# Reshaping a minibinder against a glycosyltransferase

The starting design was a helical minibinder of 72 residues, set against 4,4'-diaponeurosporenoate glycosyltransferase from Micrococcales.

Target sequence: MTAHLPRPLTHVHVIVPANDEEALLPRALGSIDDAVAELHRSRPGVHARVVLVLDACVDRSREVAARHRDVTVVEVDRRCVGAARAHGVVVATADVAEPDTDHHWLAGTDADCVVPPDWLVRQVMLADAGLDLVTGTVQPDDELDAESLNRWHALHQLRDGHPHVHGANLGVRLSAYLAAGGFEPLAVHEDVGLVERIRASGAACLASSSVHVRTSGRTQGRTPGGFADYLGALVAQGSLTG

Starting binder: NESIEELLQRGGRKIREAARRGDPNITDVLFDAKAELWEKAQSDDEDADESAEEYYAAARELLELVIRLLNQ

Folding the sequences together gives this model.
Amino acid sequence: MTAHLPRPLTHVHVIVPANDEEALLPRALGSIDDAVAELHRSRPGVHARVVLVLDACVDRSREVAARHRDVTVVEVDRRCVGAARAHGVVVATADVAEPDTDHHWLAGTDADCVVPPDWLVRQVMLADAGLDLVTGTVQPDDELDAESLNRWHALHQLRDGHPHVHGANLGVRLSAYLAAGGFEPLAVHEDVGLVERIRASGAACLASSSVHVRTSGRTQGRTPGGFADYLGALVAQGSLTG
Amino acid sequence: NESIEELLQRGGRKIREAARRGDPNITDVLFDAKAELWEKAQSDDEDADESAEEYYAAARELLELVIRLLNQ
């Protein structure tokens, strides 16, 4: 055992990739604003920043984003969520010196998600206790019909120790992120790959249902094999039996 | 007036009890225990640096307990 110096956070960076989310981005950014405000009230010594990465947007996402003065908005044309996430981290943390990376946290969510007001406070509390990675839970919103949502609950464990990895709800210490090589430029499974590498490094990891996010219940996705495709399969399953 | 060590022991008992019951949100018990430790560390006038070190060590011990229990 080595001596464990405390690693309290000084900075939280919210990283949000977006592709054509003009309809859902206002509620996503509003919920993030609320979480940042709650963090500021609870932990005024922790600075929070939000980086929104607009990846190949052709809708009004830029116009929506411009209404949020406290959000750093960057644009890329990668058509690749892993590349967009990685770029967001670089924008947020390029000037962070190596010794300070223990005191910076990355909180990832998606442009179609709603985070609870205590979303960041809960992650900071875990990080201050020494956690390097939290894999949170997600639940589709009520755009998904009740029967399909019931099937979701039968297949998904909303409990501590759950086995799920969702890019829409990952928190990671910057030092652990960098040691694992960060997000790879993958259109899908960029989140699974990162988490696997962090877990293999021996970092302190926790799967927690106390860090919970609501995601869009839509069934038409932008990414083949992504979350919306999975939800579409749940709906089709119900249609076949009904 | 509980010491940080006494709060740590009580927090540990609550976490273990929650795990035995199969509670789905043991992390919430950790948050409650950590908040009590923080409040105690903030109220200690004797040596702020020593109280902060005790707080972080206790919080880490509780987190490690949660991780161990979830991996059983």

The binder's P24 to D28, where a loop entered helix 2, formed hydrogen bonds with target D160, S208, S209 and S210, and a salt bridge with target R122. Further along, binder F31 rested against target R122, M125 and L126. From helix 3, Y56 lay against target P6 and P8, and L63 against target A129, G130 and L131.

All structures and outcomes described here were computed from models of the interface, not measured.

## 1. I26V

Binder I26, at the start of helix 2, hydrogen-bonded through its backbone to target D160. Replacing it with valine was predicted to be harmless but no improvement, so the starting design remained the running best. V26 kept the bond, and its similar branched, hydrophobic side chain probably served equally well.

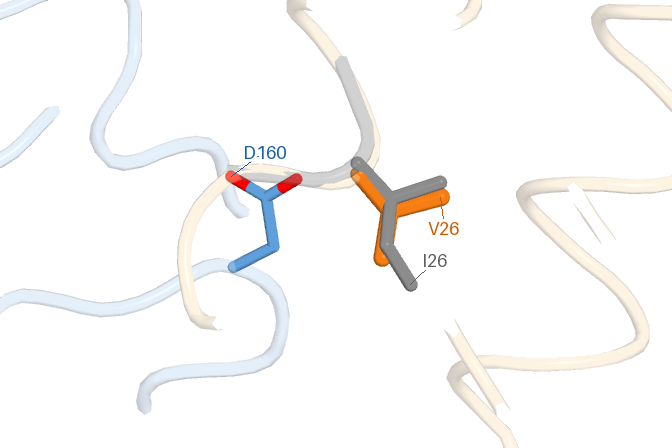
I26V beside target D160, with the old side chain gray, the new one orange and the target blue. The close-ups each come from a single predicted structure, whose polar contacts are dashed; only those that persist from model to model count as bonds in the text.

## 2. L63P

Proline replaced the helix 3 leucine that touched target A129, G130 and L131. Predicted binding was far weaker, and leucine stayed. The binder could no longer be placed reliably on the target. Proline lacks the backbone NH that a helix needs, so it likely distorted helix 3.

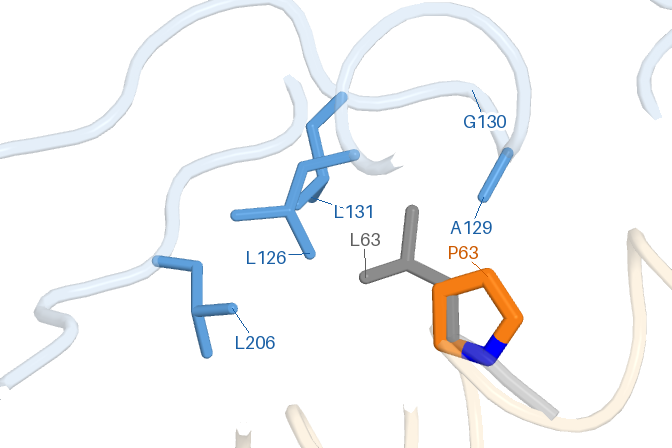
L63P among target L126, A129, G130, L131 and L206.

## 3. W38Y

Binder W38, in helix 2, had no lasting contact with the target. Tyrosine here was predicted to be helpful, and this design became the running best. Y38 made no consistent contact either, although binder L70 now touched target G161. The contacts offered no clear explanation for the gain.

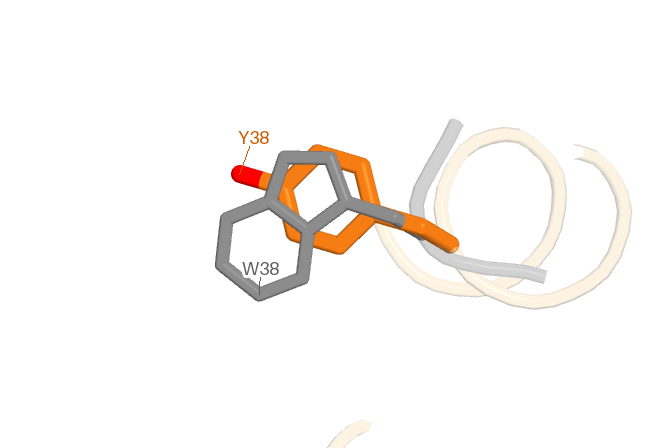
W38Y, with no target residue near enough to draw.

## 4. F31L, A35E, A59S and R60H

In helix 2, F31 lay against target R122, M125 and L126, while A35 had no regular partner. In helix 3, A59 touched target A129, and R60 hydrogen-bonded to target H4 while sitting near the target's positively charged R7. Replacing all four brought a predicted gain and a new running best.

L31, S59 and H60 kept their predecessors' packing partners. E35 formed a salt bridge with target R43, which binder Y38 now touched too, and H60 removed the like-charge pairing with target R7. Better charge matching plausibly helped, but no single replacement could be credited.

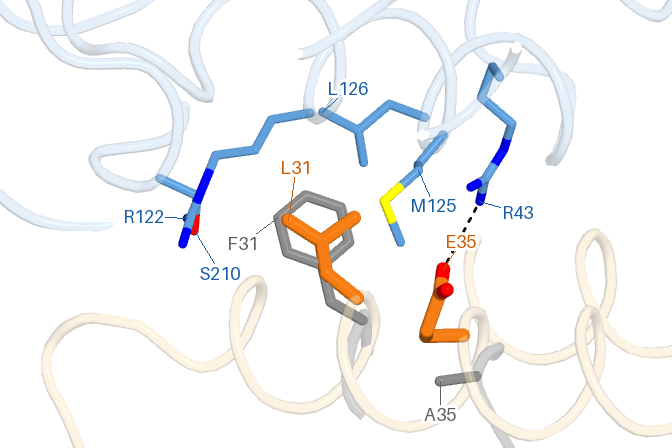
F31L and A35E with target R43, R122, M125, L126 and S210.

## 5. S43A

Binder S43, in helix 2, did not engage the target. Alanine left predicted binding about the same and was not carried forward. It found no partner either, suggesting that this position mattered little to the interface.

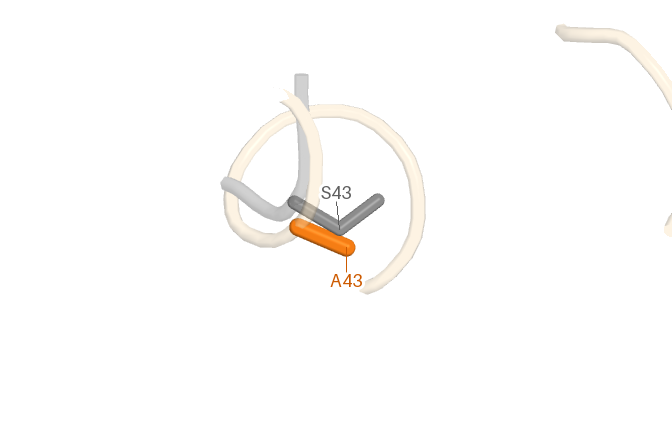
S43A, with no target residue within drawing range.

## 6. D23G

Glycine replaced binder D23, a loop residue that only grazed target R159. The design was expected to be a weaker binder and was set aside. G23 had no stable contact, P24 lost its backbone hydrogen bond with target D160, and N25 stopped resting on that residue. Glycine's flexibility may have loosened the loop that positioned these neighbors.

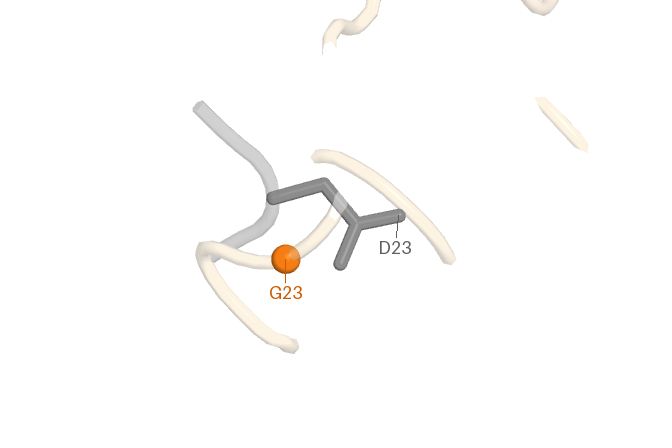
D23G in the binder's loop, with no target residue drawn.

## 7. I67L

From helix 3, I67 brushed target L131, C205 and L206. Leucine was predicted to be harmless, without displacing the running best. L67 settled more fully against target L206, but that extra hydrophobic contact apparently added little.

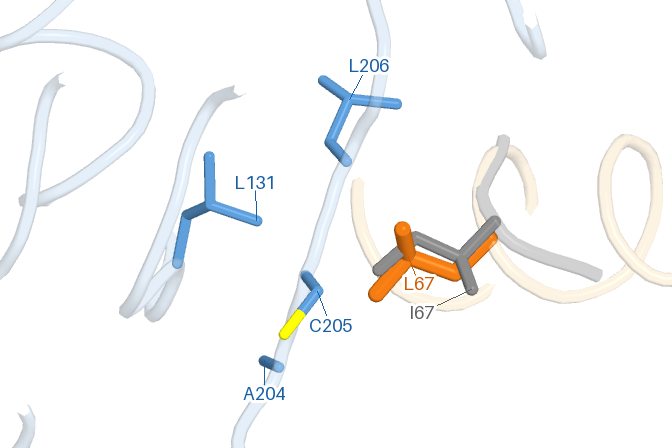
I67L near target L131, A204, C205 and L206.

## 8. P24H, N25E, K34E and L63I

In the binder's loop, P24 contacted target R159 and D160, and N25 hydrogen-bonded to target S209 and S210. Binder K34 touched target M125 and A129, bonding to the former's backbone, while L63 covered target A129 to L131. Together the replacements were predicted to be harmful, and none was kept.

H24 traded the backbone bond with target D160 for one to S209, and E25 lost both serine bonds. E34 retained only packing against target M125, and I63 no longer reached target G130. The disturbed loop, with a new negative charge near target D160, was one possible cause among several.

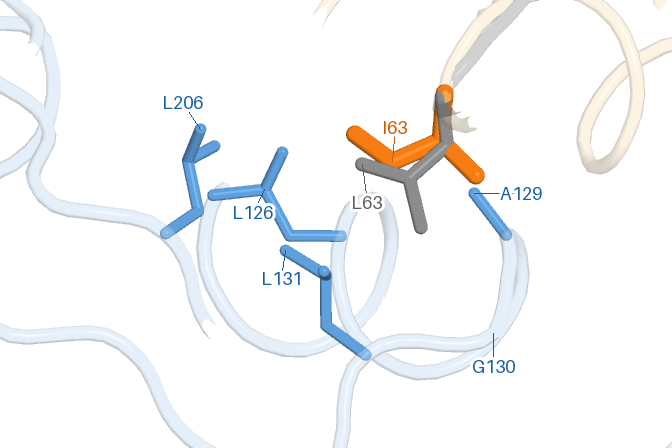
L63I with target L126, A129, G130, L131 and L206.

## 9. L63V

Binder L63, spanning target A129, G130 and L131, was shortened to valine. The result was a predicted loss, so the running best stood. V63 missed target G130, and binder N25 and T27 lost some packing. Valine was probably too short for this patch, and its early branching also suits helices less well.

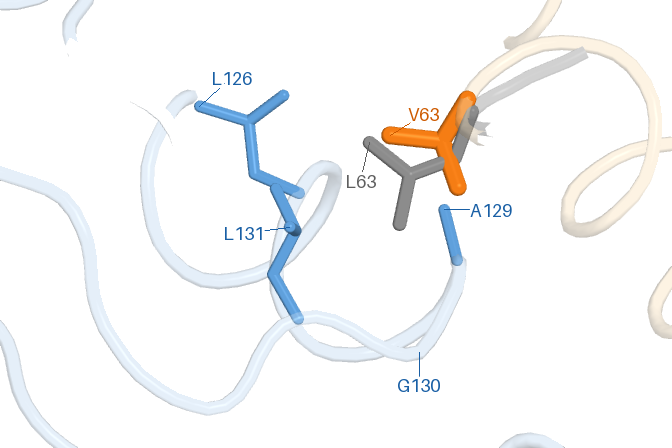
L63V facing target L126, A129, G130 and L131.

## 10. L30D, L31F, E35D and Y55F

Binder L30 and Y55 lightly touched target L126 and D128, respectively. L31 sat against target R122, M125 and L126, and E35 paired with target R43. With all four replaced, predicted binding was much weaker, and the design was dropped.

No dependable bound arrangement emerged. A charge at hydrophobic position 30 may have upset the binder's packing, and the shorter D35 may have struggled to reach target R43, but these effects could not be separated.

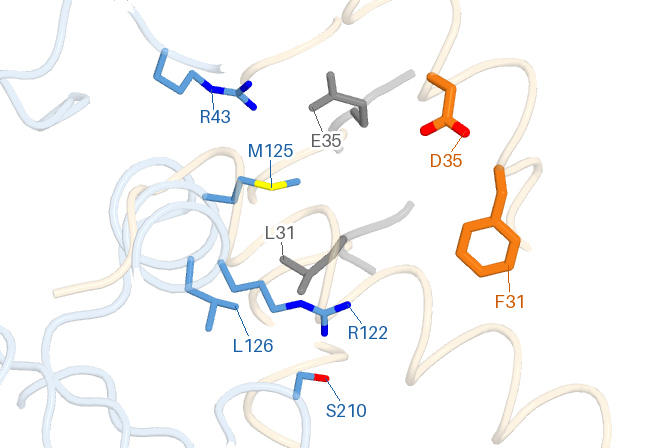
L31F and E35D, overlaid on the earlier pose, with target R43, R122, M125, L126 and S210.

## 11. L63M

Methionine took the place of binder L63 against target A129, G130 and L131. This was predicted to be harmful, and leucine was retained. M63 reached all three partners, yet binder T27 lost its hold on target S208, and N25 its packing against target D160. Leucine's particular shape seemed to help seat the rest of the interface.

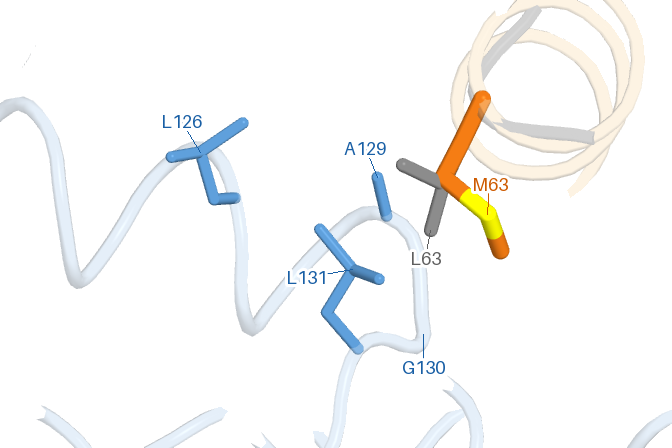
L63M alongside target L126, A129, G130 and L131.

## 12. I26K

Lysine replaced binder I26, whose backbone bonded to the target's acidic D160. A large predicted loss followed, leaving the running best unchanged. K26 kept that bond but formed no salt bridge. Neighboring contacts rearranged, and binder T27 lost its hydrogen bond to target S208. Since valine had been tolerated, the position probably needed a hydrophobic side chain to support the start of helix 2.

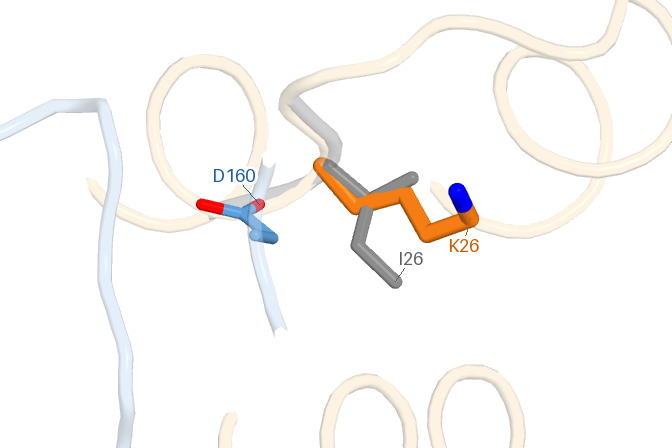
I26K next to target D160.

## 13. Y55D

Binder Y55, in helix 3, made only glancing contact with target D128. With aspartate there, the design was expected to be a far weaker binder and was discarded. D55 held no contact, and the binder shifted, bringing its D32 near the like-charged target D118 and breaking N25's bond to target S210. Losing the ring's bulk, or repulsion from target D128, may have driven the shift.

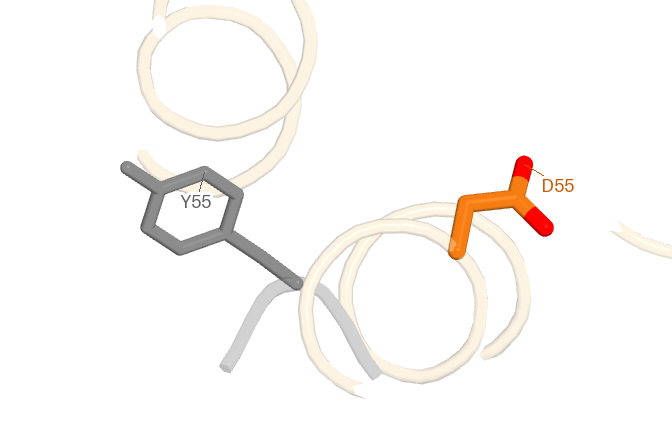
Y55D, with the old binder overlaid on the new pose and no target residue drawn.

## 14. I26V, L30N, E35R and L63M

Binder I26 bonded to target D160, L30 skimmed target L126, E35 paired with target R43, and L63 lay across target A129 to L131. The combined replacements were predicted to be very harmful and were not adopted.

The binder's placement became too uncertain to read contacts from. Alone, I26V had been neutral and L63M less damaging than this. The further loss might reflect R35 repelling target R43, or polar N30 disturbing hydrophobic packing.

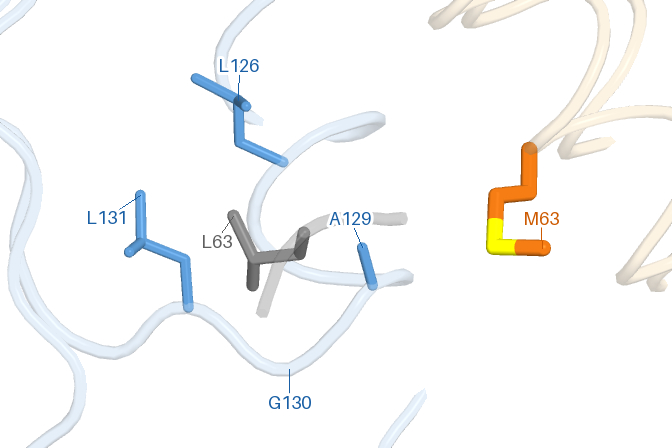
L63M, overlaid on the earlier pose, with target L126, A129, G130 and L131.

## 15. K34I

From helix 2, K34 touched target M125 and A129 and hydrogen-bonded to the M125 backbone. Isoleucine made predicted binding stronger, giving a new running best. I34 kept only the packing against target M125. A hydrophobic side chain may have suited that methionine better, avoiding the cost of partly burying a charge.

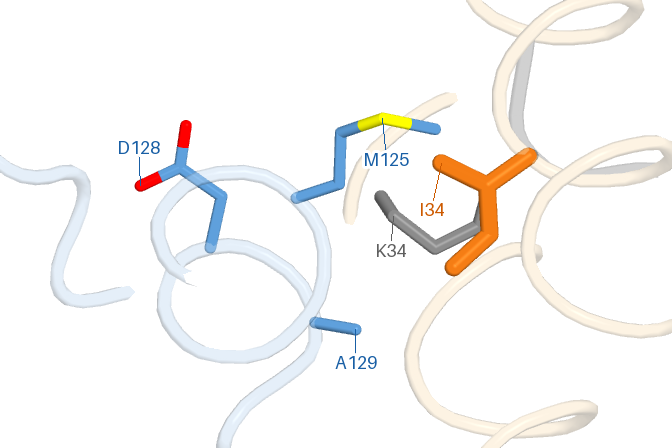
K34I with target M125, D128 and A129.

## The resulting binder and its lessons

The best design overall came from step 15 and carried F31L, K34I, A35E, W38Y, A59S and R60H. Its predicted binding was far stronger than the starting design's, and its interface was modelled with confidence.

Final binder: NESIEELLQRGGRKIREAARRGDPNITDVLLDAIEELYEKAQSDDEDADESAEEYYAASHELLELVIRLLNQ

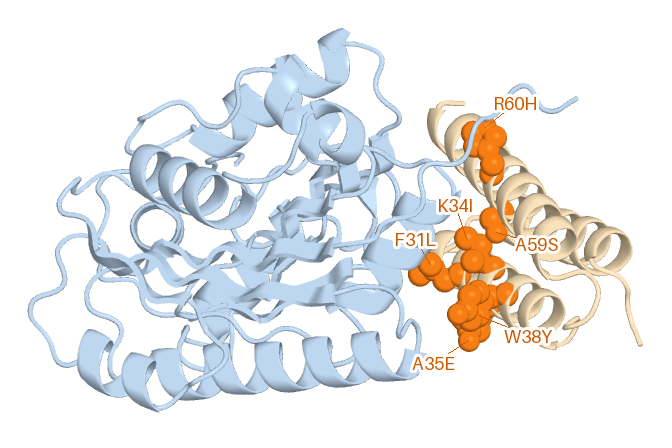
The final complex, with the target pale blue, the binder pale orange and the replaced side chains as orange spheres.

The predictions favored preserving binder P24 to D28, with backbone and short polar groups bonding to target D160 and S208 to S210, and an acid facing target R122. They also favored hydrophobic side chains at binder 31 and 34 around target M125, and specifically leucine at 63 against target A129 to L131. Binder Y56 and L70 extended the packing to the target's P6 and P8 and to its D160, respectively. The preferred design placed E35 and Y38 against target R43 and H60 against target H4, although E35 and H60 were introduced only as part of a group.

The predictions argued against proline, valine or methionine at binder 63, glycine at 23, lysine at 26 and aspartate at 55. Less certainly, they disfavored polar residues at 30 and a positive charge at 35. Several of these side chains hardly met the target, so the favored binder kept both its direct contacts and the residues that appeared to hold them in place.